Learning a nanobody interface on a GFA family protein, one variant at a time

The target is a GFA family protein from bacteria, and the binder is a nanobody. Residues in each chain are numbered sequentially along the sequence shown.

Target sequence: MTIRGSCLCGAVSYEITGSFKVMGNCHCSICRKSHGAAFATWGIIDPDQFRWTSGETFVQAYESSPGRQRGFCQKCGTPLVSLHFGEVGEVVVGTVDDDPGMRPSEHIFVASKAPWHEISDTLPQFDEWPPEIDSSLTLEVR

Starting nanobody sequence: QVQLQESGGGLVQAGGSLRLSCAASGNDYLLELLGWYRQAPGKEREFVAAIFRKGKTYYADSVKGRFTISRDNAKNTVYLQMNSLKPEDTAVYYCASYLGAYWGQGTQVTVSS

Predicted starting complex, target first:
Amino acid sequence: MTIRGSCLCGAVSYEITGSFKVMGNCHCSICRKSHGAAFATWGIIDPDQFRWTSGETFVQAYESSPGRQRGFCQKCGTPLVSLHFGEVGEVVVGTVDDDPGMRPSEHIFVASKAPWHEISDTLPQFDEWPPEIDSSLTLEVR
Amino acid sequence: QVQLQESGGGLVQAGGSLRLSCAASGNDYLLELLGWYRQAPGKEREFVAAIFRKGKTYYADSVKGRFTISRDNAKNTVYLQMNSLKPEDTAVYYCASYLGAYWGQGTQVTVSS
């Protein structure tokens, strides 16, 4: 299985070998601003799944926090990837050209959700990262 | 969902060595990138070292050549070998997954002059 993606202008393209490890919707303020959107849909990968197939030299990076960079096409501005110490660890799913064979399974950072946006699906929602299951407090009530 | 449990902290003389361990468990994708951070009293938490599942490593400039991060993927355990310790290395050391999505409880390292 190969997932292919590209930026708006077509100058940058990439391939992912295999499938995403997880696909989800992030509502954090950095994702909302970097994408200009109510939330970002991202796919998490192992970095060795990823390769640029064209236009890597047009990928510019902005460090949004220590060790995390936001990679985008310098020609058209399309956000493409999240880089972790320079390795591609996440892909902006909106740049995937075909069906990746997976759907978002969760919403994260919902505590930072845009106040004008309402989530209308039934996917699990987490205020930040998905919580550790604590058997002492909550599982017996659910 | 990730659990991280540090061990190996303690008191050591300047120039000495310590080895920290962190047992990790939980969501596989959050264990792809593991690391160590530290926080001295009154200072912000700072990056120390990180390691990917495939073994690629990264270090803060202040610890390069003195600290070595490693991992045992069969045990999901990450290690920090700290050599040539200085009083400036005194801090609570935290194991972290995925650039700080989850943190351990911390282990105190104190380097006496």
């Amino acid at each position: 299985m190969t997932i292919r993606g590209s930026c708006l202008c077509g100058a940058v393209s990439y391939e992912i070998t295999g499938s995403f490890k997880v696909m989800g919707n992030c509502h954090c303020s950095i994702c909302r601003k970097s994408h200009g959107a109510a939330f970002a849909t991202w796919g998490i990968i192992d970095p060795d799944q990823f390769r640029w197939t064209s236009g890597e030299t047009f990928v510019q990076a902005y460090e949004s926090s220590p060790g995390r960079q936001r990679g985008f096409c310098q020609k058209c501005g399309t956000p493409l990837v999240s880089l972790h110490f320079g390795e591609v660890g996440e892909v902006v799913v909106g740049t995937v050209d075909d069906d990746p064979g997976m759907r978002p399974s969760e919403h994260i950072f919902v505590a930072s959700k845009a106040p004008w946006h309402e989530i209308s699906d039934t996917l699990p929602q987490f205020d930040e990262w998905p919580p550790e299951i604590d058997s002492s407090l909550t599982l017996e009530v659910r | 969902q990730v659990q991280l449990q540090e061990s190996g902290g303690g008191l050591v003389q300047a120039g000495g060595s310590l080895r920290l361990s962190c047992a990790a468990s939980g969501n596989d994708y959050l264990l792809e990138l593991l690391g160590w951070y530290r926080q001295a009293p009154g200072k912000e938490r700072e990056f120390v070292a990180a390691i990917f599942r495939k073994g690629k490593t990264y270090y803060a400039d202040s610890v390069k050549g003195r600290f070595t991060i490693s991992r045992d993927n069969a045990k999901n355990t990450v290690y920090l070998q700290m050599n040539s310790l200085k009083p400036e290395d005194t801090a609570v050391y935290y194991c972290a997954s995925y650039l700080g999505a989850y943190w351990g409880q911390g282990t105190q390292v104190t380097v006496s002059s």

Every structure and every binding outcome described here was computed, and none was measured in a lab.

1. According to the prediction, Y to V at position 29 together with L to F at position 99 makes the binder much worse at holding the target. The template here is the starting design. Its Y29, in the first binding loop (CDR1), rests on the target's K21, V22 and I44; V29 keeps only V22 and I44. In CDR3, L99 touches the target's G67, R68, H84 and F85, whereas F99 meets I44, H84 and G89. The whole pose shifts, and the binder's Y58 loses its hydrogen bond to the backbone of target F85. A likely reason is size: one side chain shrinks as the other grows. The pair can't be separated here, and the template stays as it was.

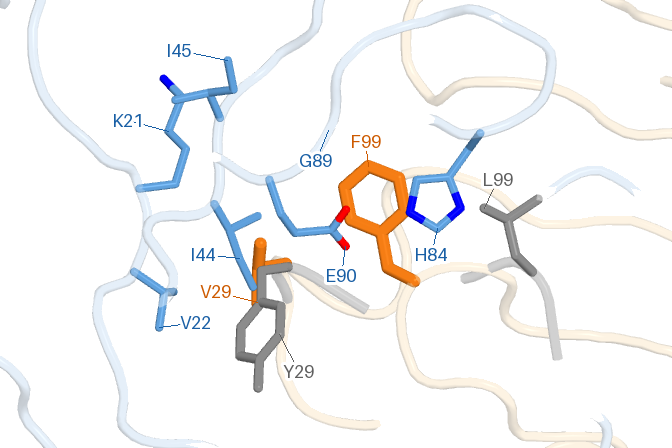
Y29V and L99F, with old side chains in gray, new ones in orange and target residues including V22, I44, H84 and G89 in blue. Each close-up shows one of several predicted models, with close polar atoms joined by dashes; some don't hold up in repeat predictions, and the text doesn't count them.

2. Against the target, Y to L at position 29 makes for a far worse binder, by the same kind of prediction. This variant tests position 29 alone. L29 still reaches the target's V22 and I44 but gives up K21. The pose moves again: the binder's K54 gains a salt bridge with target D46, while Q1 loses P131, F52 loses H84 and Y98 loses I44. Leucine is greasy but has no aromatic ring, which may be what this spot misses. The starting design remains the template.

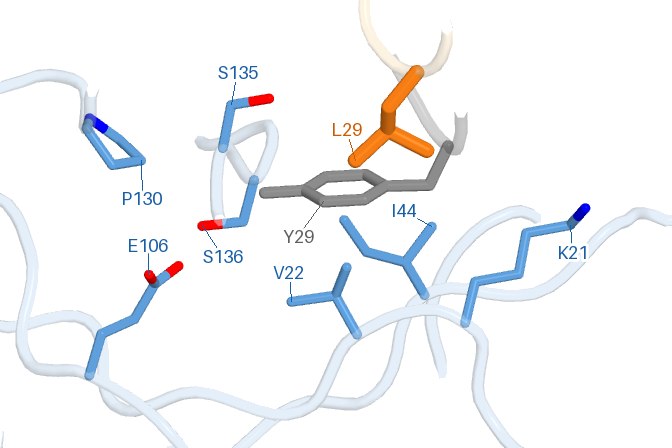
Y29L beside the target's K21, V22 and I44.

3. Against the running best, the variant with Y to H at position 98 is predicted to lose on affinity. Y98 sits in CDR3, where it touches the target's I44, H84, E90 and W129 and hydrogen-bonds to E90. H98 keeps the hydrogen bond and the contact with W129, but not those with I44 and H84, and the pose shifts. Histidine is smaller and more polar than tyrosine, so it probably suits greasy I44 less well. The template is unchanged.

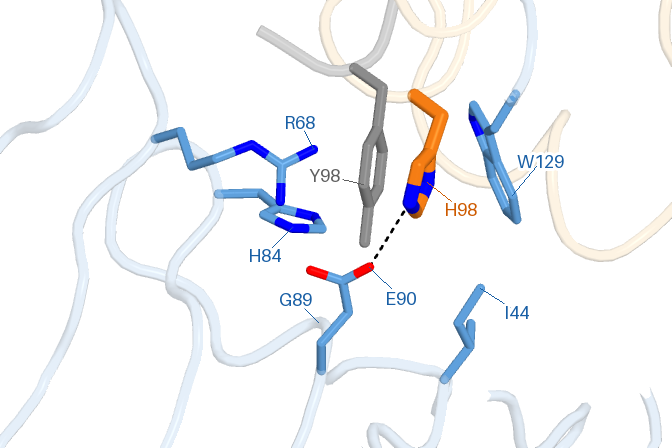
Y98H among the target's I44, H84, E90 and W129.

4. Carrying L to Y at position 30 and K to R at position 54, the modelled complex with the target appears more stable than the running best. In CDR1, L30 only grazes the target's W129, while Y30 lies firmly against it, one aromatic ring meeting another. In CDR2, K54 has a salt bridge with target D48; R54 gives that up for a light touch on E87. The binder's Q1 also gains contact with P130 and a backbone-to-backbone hydrogen bond with P131. This variant alone can't say which mutation matters. Both are carried forward into the new template.

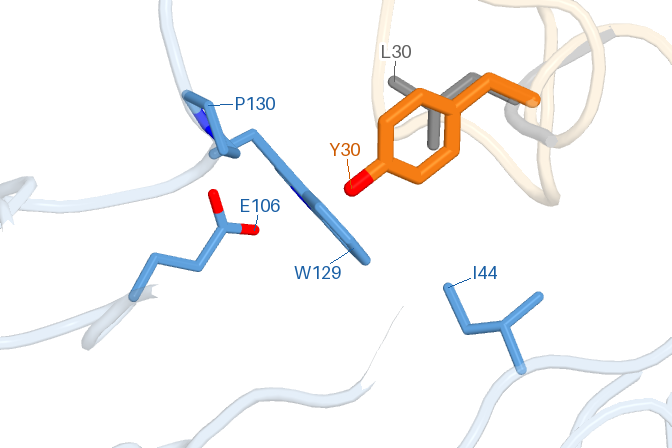
L30Y beside the target's W129 and P130.

5. With Y to R at position 98 and A to R at position 101, the variant's predicted grip on the target is much looser than before. R98 loses all of tyrosine's side-chain contacts, leaving a hydrogen bond from its own backbone to the target's R68. A101 had rested on W129; R101 merely brushes E90, I108 and E128. The pose shifts, and both Q1 and Y30 lose their hold on the target. Trading an aromatic ring for a charged chain beside I44 is a plausible cause, though the two mutations aren't separated. Neither is kept.

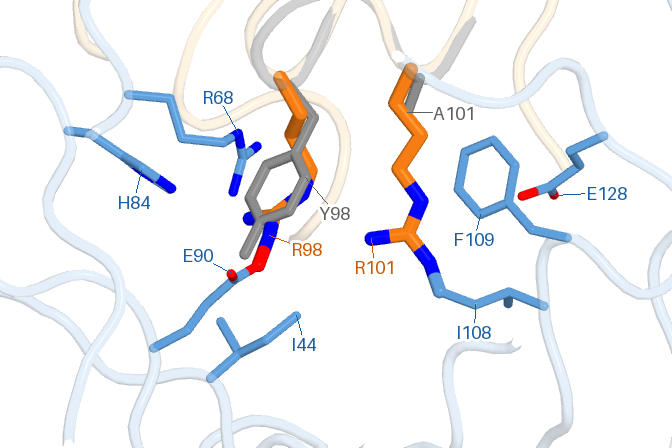
Y98R and A101R near the target's I44, R68, E90 and E128.

6. Were the binder to take on Y to L at position 30, the expected result would be no real change in binding. L30 has no lasting contact with the target, so the touch on W129 disappears at no predicted cost. This is informative, because leucine is the original residue here: the variant equals the starting design plus K54R. The earlier gain therefore seems to rest mostly on R54, not on Y30. The template stays as it was, with Y30.

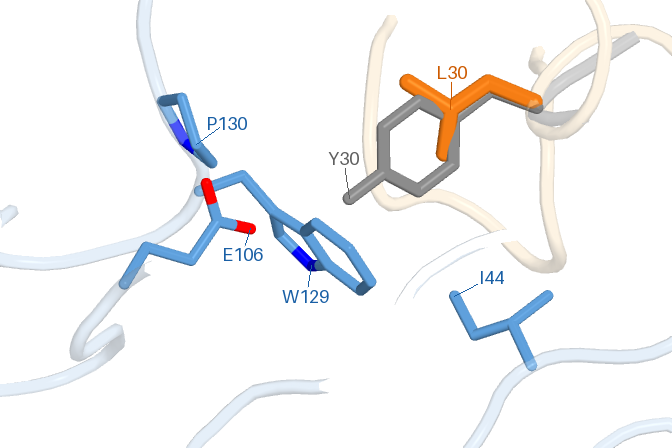
Y30L near the target's W129 and P130.

7. According to the prediction, R to Y at position 54 makes the binder worse at holding the target. On contacts alone that is surprising: R54 only skims the target's E87, while Y54 rests on P47 and hydrogen-bonds to E87. One possible reason is charge. The target's D46, D48 and E87 are all acidic and close by, and tyrosine brings no positive charge to them. R54 stays in the template.

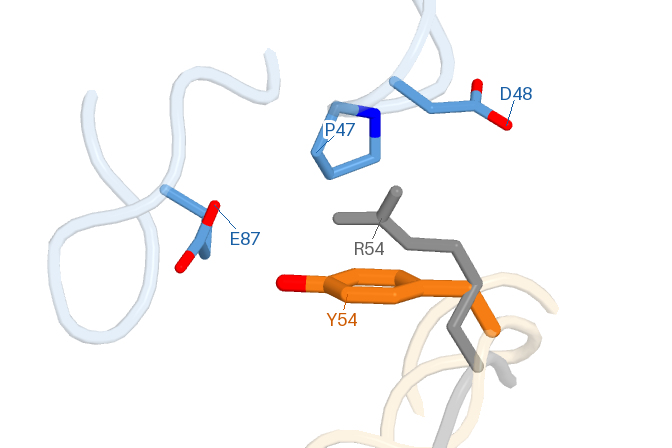
R54Y beside the target's P47, D48 and E87.

8. Against the target, K to N at position 56 with Y to F at position 98 makes for a far worse binder, again as modelled. No reliable pose comes out, so the new contacts can't be read. What is at stake is clearer: K56 in CDR2 forms a salt bridge with the target's E87, and Y98 hydrogen-bonds to E90. Asparagine has no charge and phenylalanine no hydroxyl, so both polar links are probably lost. The share of each mutation is unknown, and the template is unchanged.

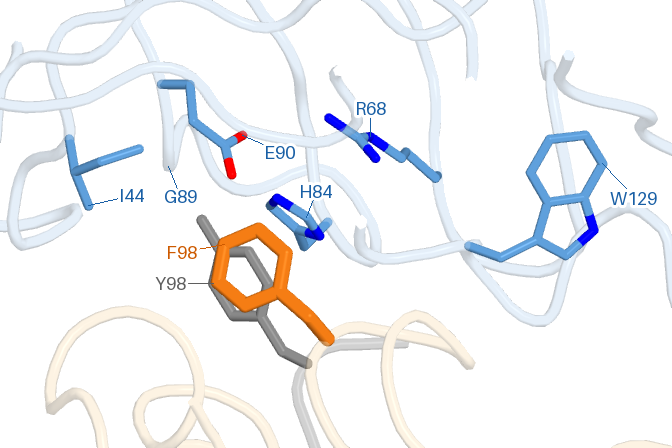
Y98F among the target's I44, H84, E90 and W129.

9. Against the running best, the variant with L to I at position 99 loses heavily on predicted affinity. L99 nestles among the target's G67, R68, H84 and F85. Isoleucine is just as greasy and has the same number of atoms, but it branches closer to the backbone. That suggests shape matters here as well as greasiness, although the variant has no dependable pose to confirm it. L99 stays.

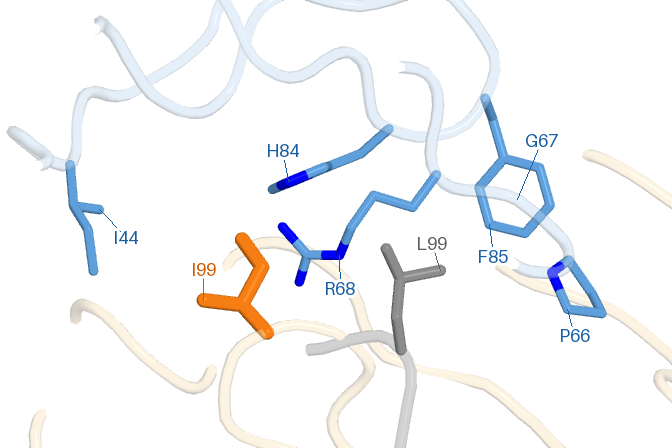
L99I near the target's G67, R68, H84 and F85.

10. Carrying Y to W at position 98, the complex with the target appears far less stable than the running best, according to the model. Tryptophan is aromatic too, but bulkier than the tyrosine that touches I44, H84, E90 and W129 on the target. The likeliest explanation is that the larger ring doesn't fit, but the pose is too uncertain to show it. The template keeps Y98.

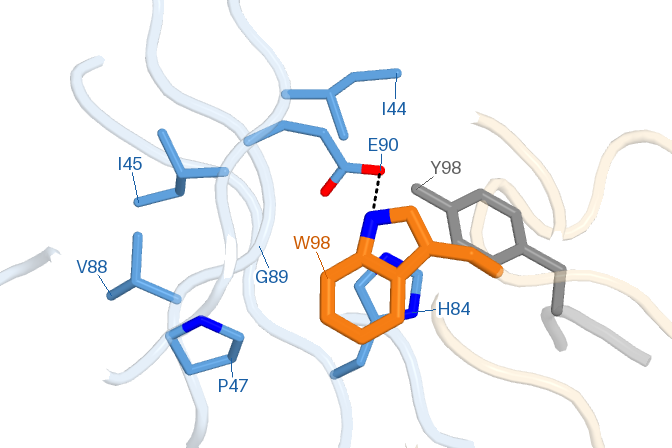
Y98W near the target's I44, H84 and E90.

11. With Y to I at position 58, the variant's predicted grip on the target is tighter than before. Y58, in CDR2, rests on the target's F85 and hydrogen-bonds to that residue's backbone and to E87. I58 gives up both hydrogen bonds but keeps the contact with F85, while the neighboring K56 now also lies against E87. F52 loses its touch on H84. Perhaps a compact, greasy side chain is enough beside F85. I58 joins the template.

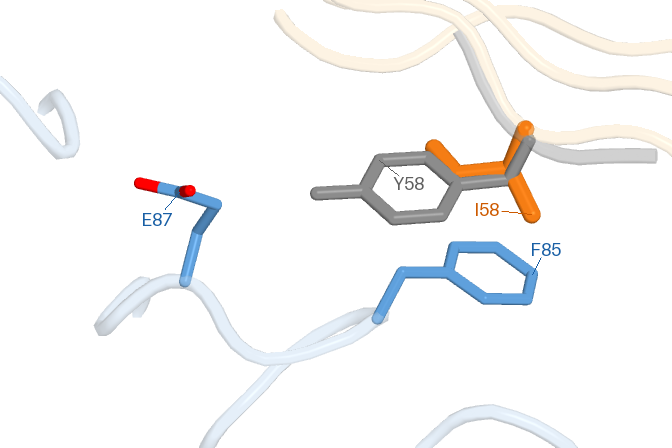
Y58I beside the target's F85 and E87.

12. Were the binder to take on N to K at position 27, the result would be a predicted improvement in binding. The contacts don't explain it. Neither N27 nor K27, in CDR1, has a lasting contact with the target, and nearby the binder even loses two: Q1's backbone hydrogen bond with P130 and Q3's touch on E132. The gain is best taken as an unexplained result. K27 is carried forward.

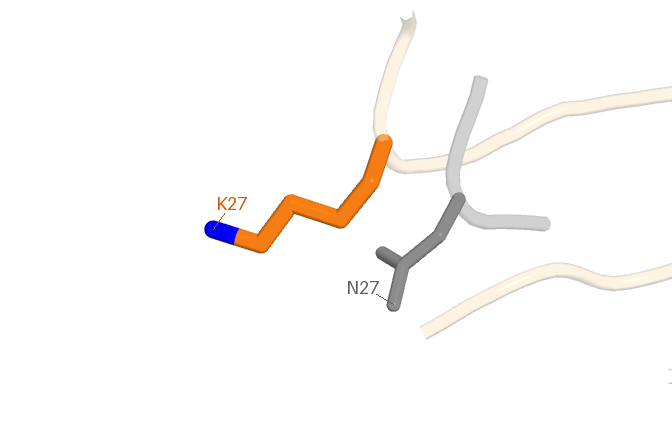
N27K, with no target residue close enough to be drawn.

13. According to the prediction, R to Q at position 53 with Y to I at position 102 makes the binder much worse at holding the target. R53 only grazes the target's D46, but Y102, in CDR3, is in contact with W129, P130, E132 and I133. Isoleucine lacks the aromatic ring, which may weaken that patch. The pose is unreliable and the mutations came together, so the cause stays open. The template is unchanged.

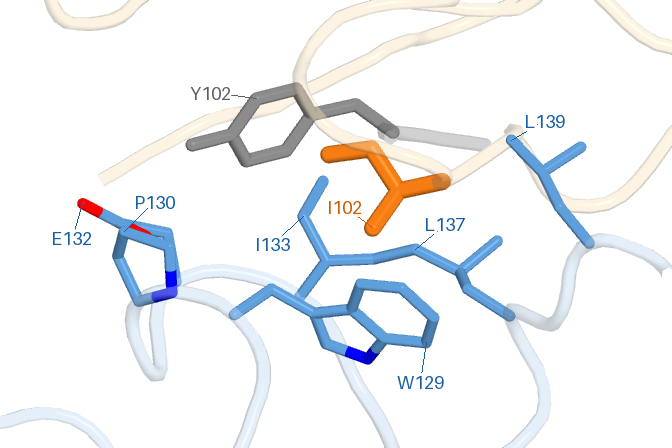
Y102I near the target's W129, P130, E132 and I133.

14. Against the target, Y to H at position 102 makes for a far worse binder, the model suggests, this time with no second mutation to share the blame. H102 barely reaches P130 and loses W129, E132 and I133. R54 gains a contact with D48, which doesn't make up for it. Histidine's smaller, more polar ring probably can't cover the same patch. Y102 stays.

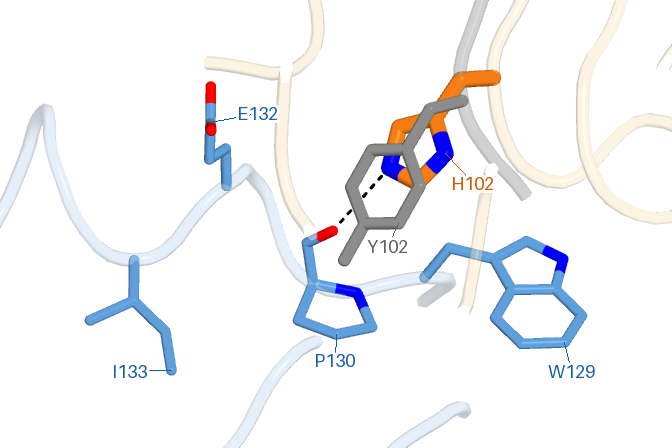
Y102H beside the target's W129, P130, E132 and I133.

15. Against the running best, the variant with E to Y at position 32 and A to R at position 101 loses by a wide margin on predicted affinity. E32, in CDR1, sits by the target's P47 with its negative charge near D46, an apparent mismatch. Y32 keeps P47 and adds a hydrogen bond to H84. R101 touches W129 and P130 but brings its positive charge near the target's R142, which may repel it. The pose shifts and F52 loses P47. Neither mutation can be judged alone, and neither is kept.

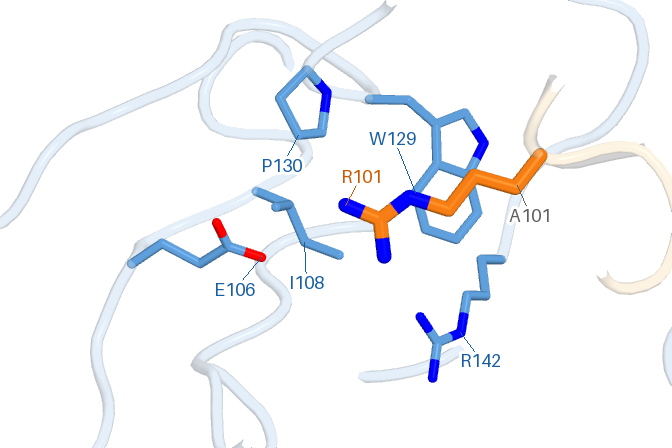
A101R near the target's W129, P130 and R142.

16. Carrying F to K at position 52, the complex with the target appears far less stable than the running best in the prediction. F52, in CDR2, lies across the target's P47, F85 and E87. K52 exchanges all that for a salt bridge with E87. The pose shifts, and R54 loses its own salt bridge with E87. One charge pair probably can't replace a broad greasy contact. The template keeps F52.

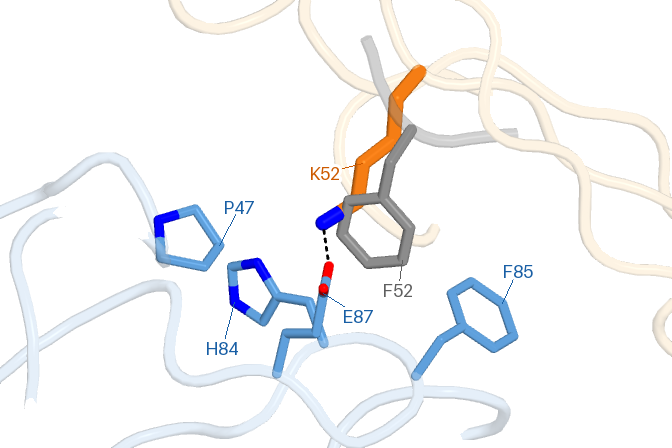
F52K among the target's P47, H84, F85 and E87.

The best design overall is therefore the template from variant 12, with N27K, L30Y, K54R and Y58I. It is predicted to bind far better than the starting nanobody.

Final nanobody sequence: QVQLQESGGGLVQAGGSLRLSCAASGKDYYLELLGWYRQAPGKEREFVAAIFRRGKTIYADSVKGRFTISRDNAKNTVYLQMNSLKPEDTAVYYCASYLGAYWGQGTQVTVSS

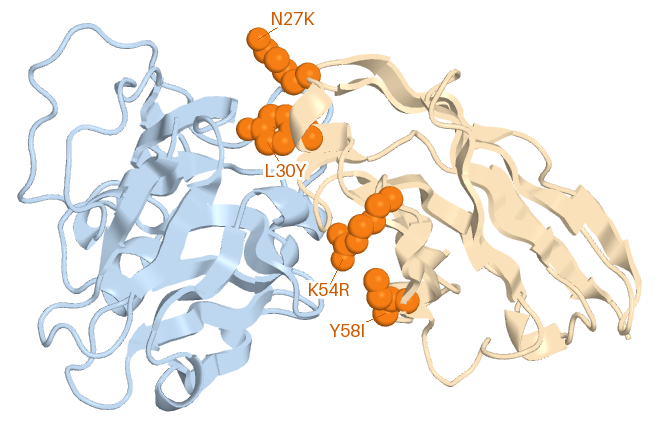
The whole final complex, with the target in pale blue, the binder in pale orange and the four changed side chains as orange spheres.

What does this target want from a binder? The predictions favor aromatic side chains at three binder positions: Y29 against K21, V22 and I44; F52 across P47, F85 and E87; and Y102 on the patch around W129. Position 98 is the strictest, since H and W each fail there alone, and F and R fail in pairs. It seems to want tyrosine's size, ring and hydroxyl together. Position 99 favors leucine, and even isoleucine is predicted to cost a lot.

Near the target's acidic D46, D48 and E87, the predictions favor arginine at position 54, and K56 pairs with E87. Beside F85, a greasy isoleucine at 58 does better than tyrosine. Position 30 tolerates either leucine or tyrosine, and lysine at 27 helps for no visible reason.

The predictions advise against shrinking the aromatic anchors or putting a charge in place of F52. Arginine at 101 is also a doubtful choice: both variants that carried it did much worse, though each had a second mutation.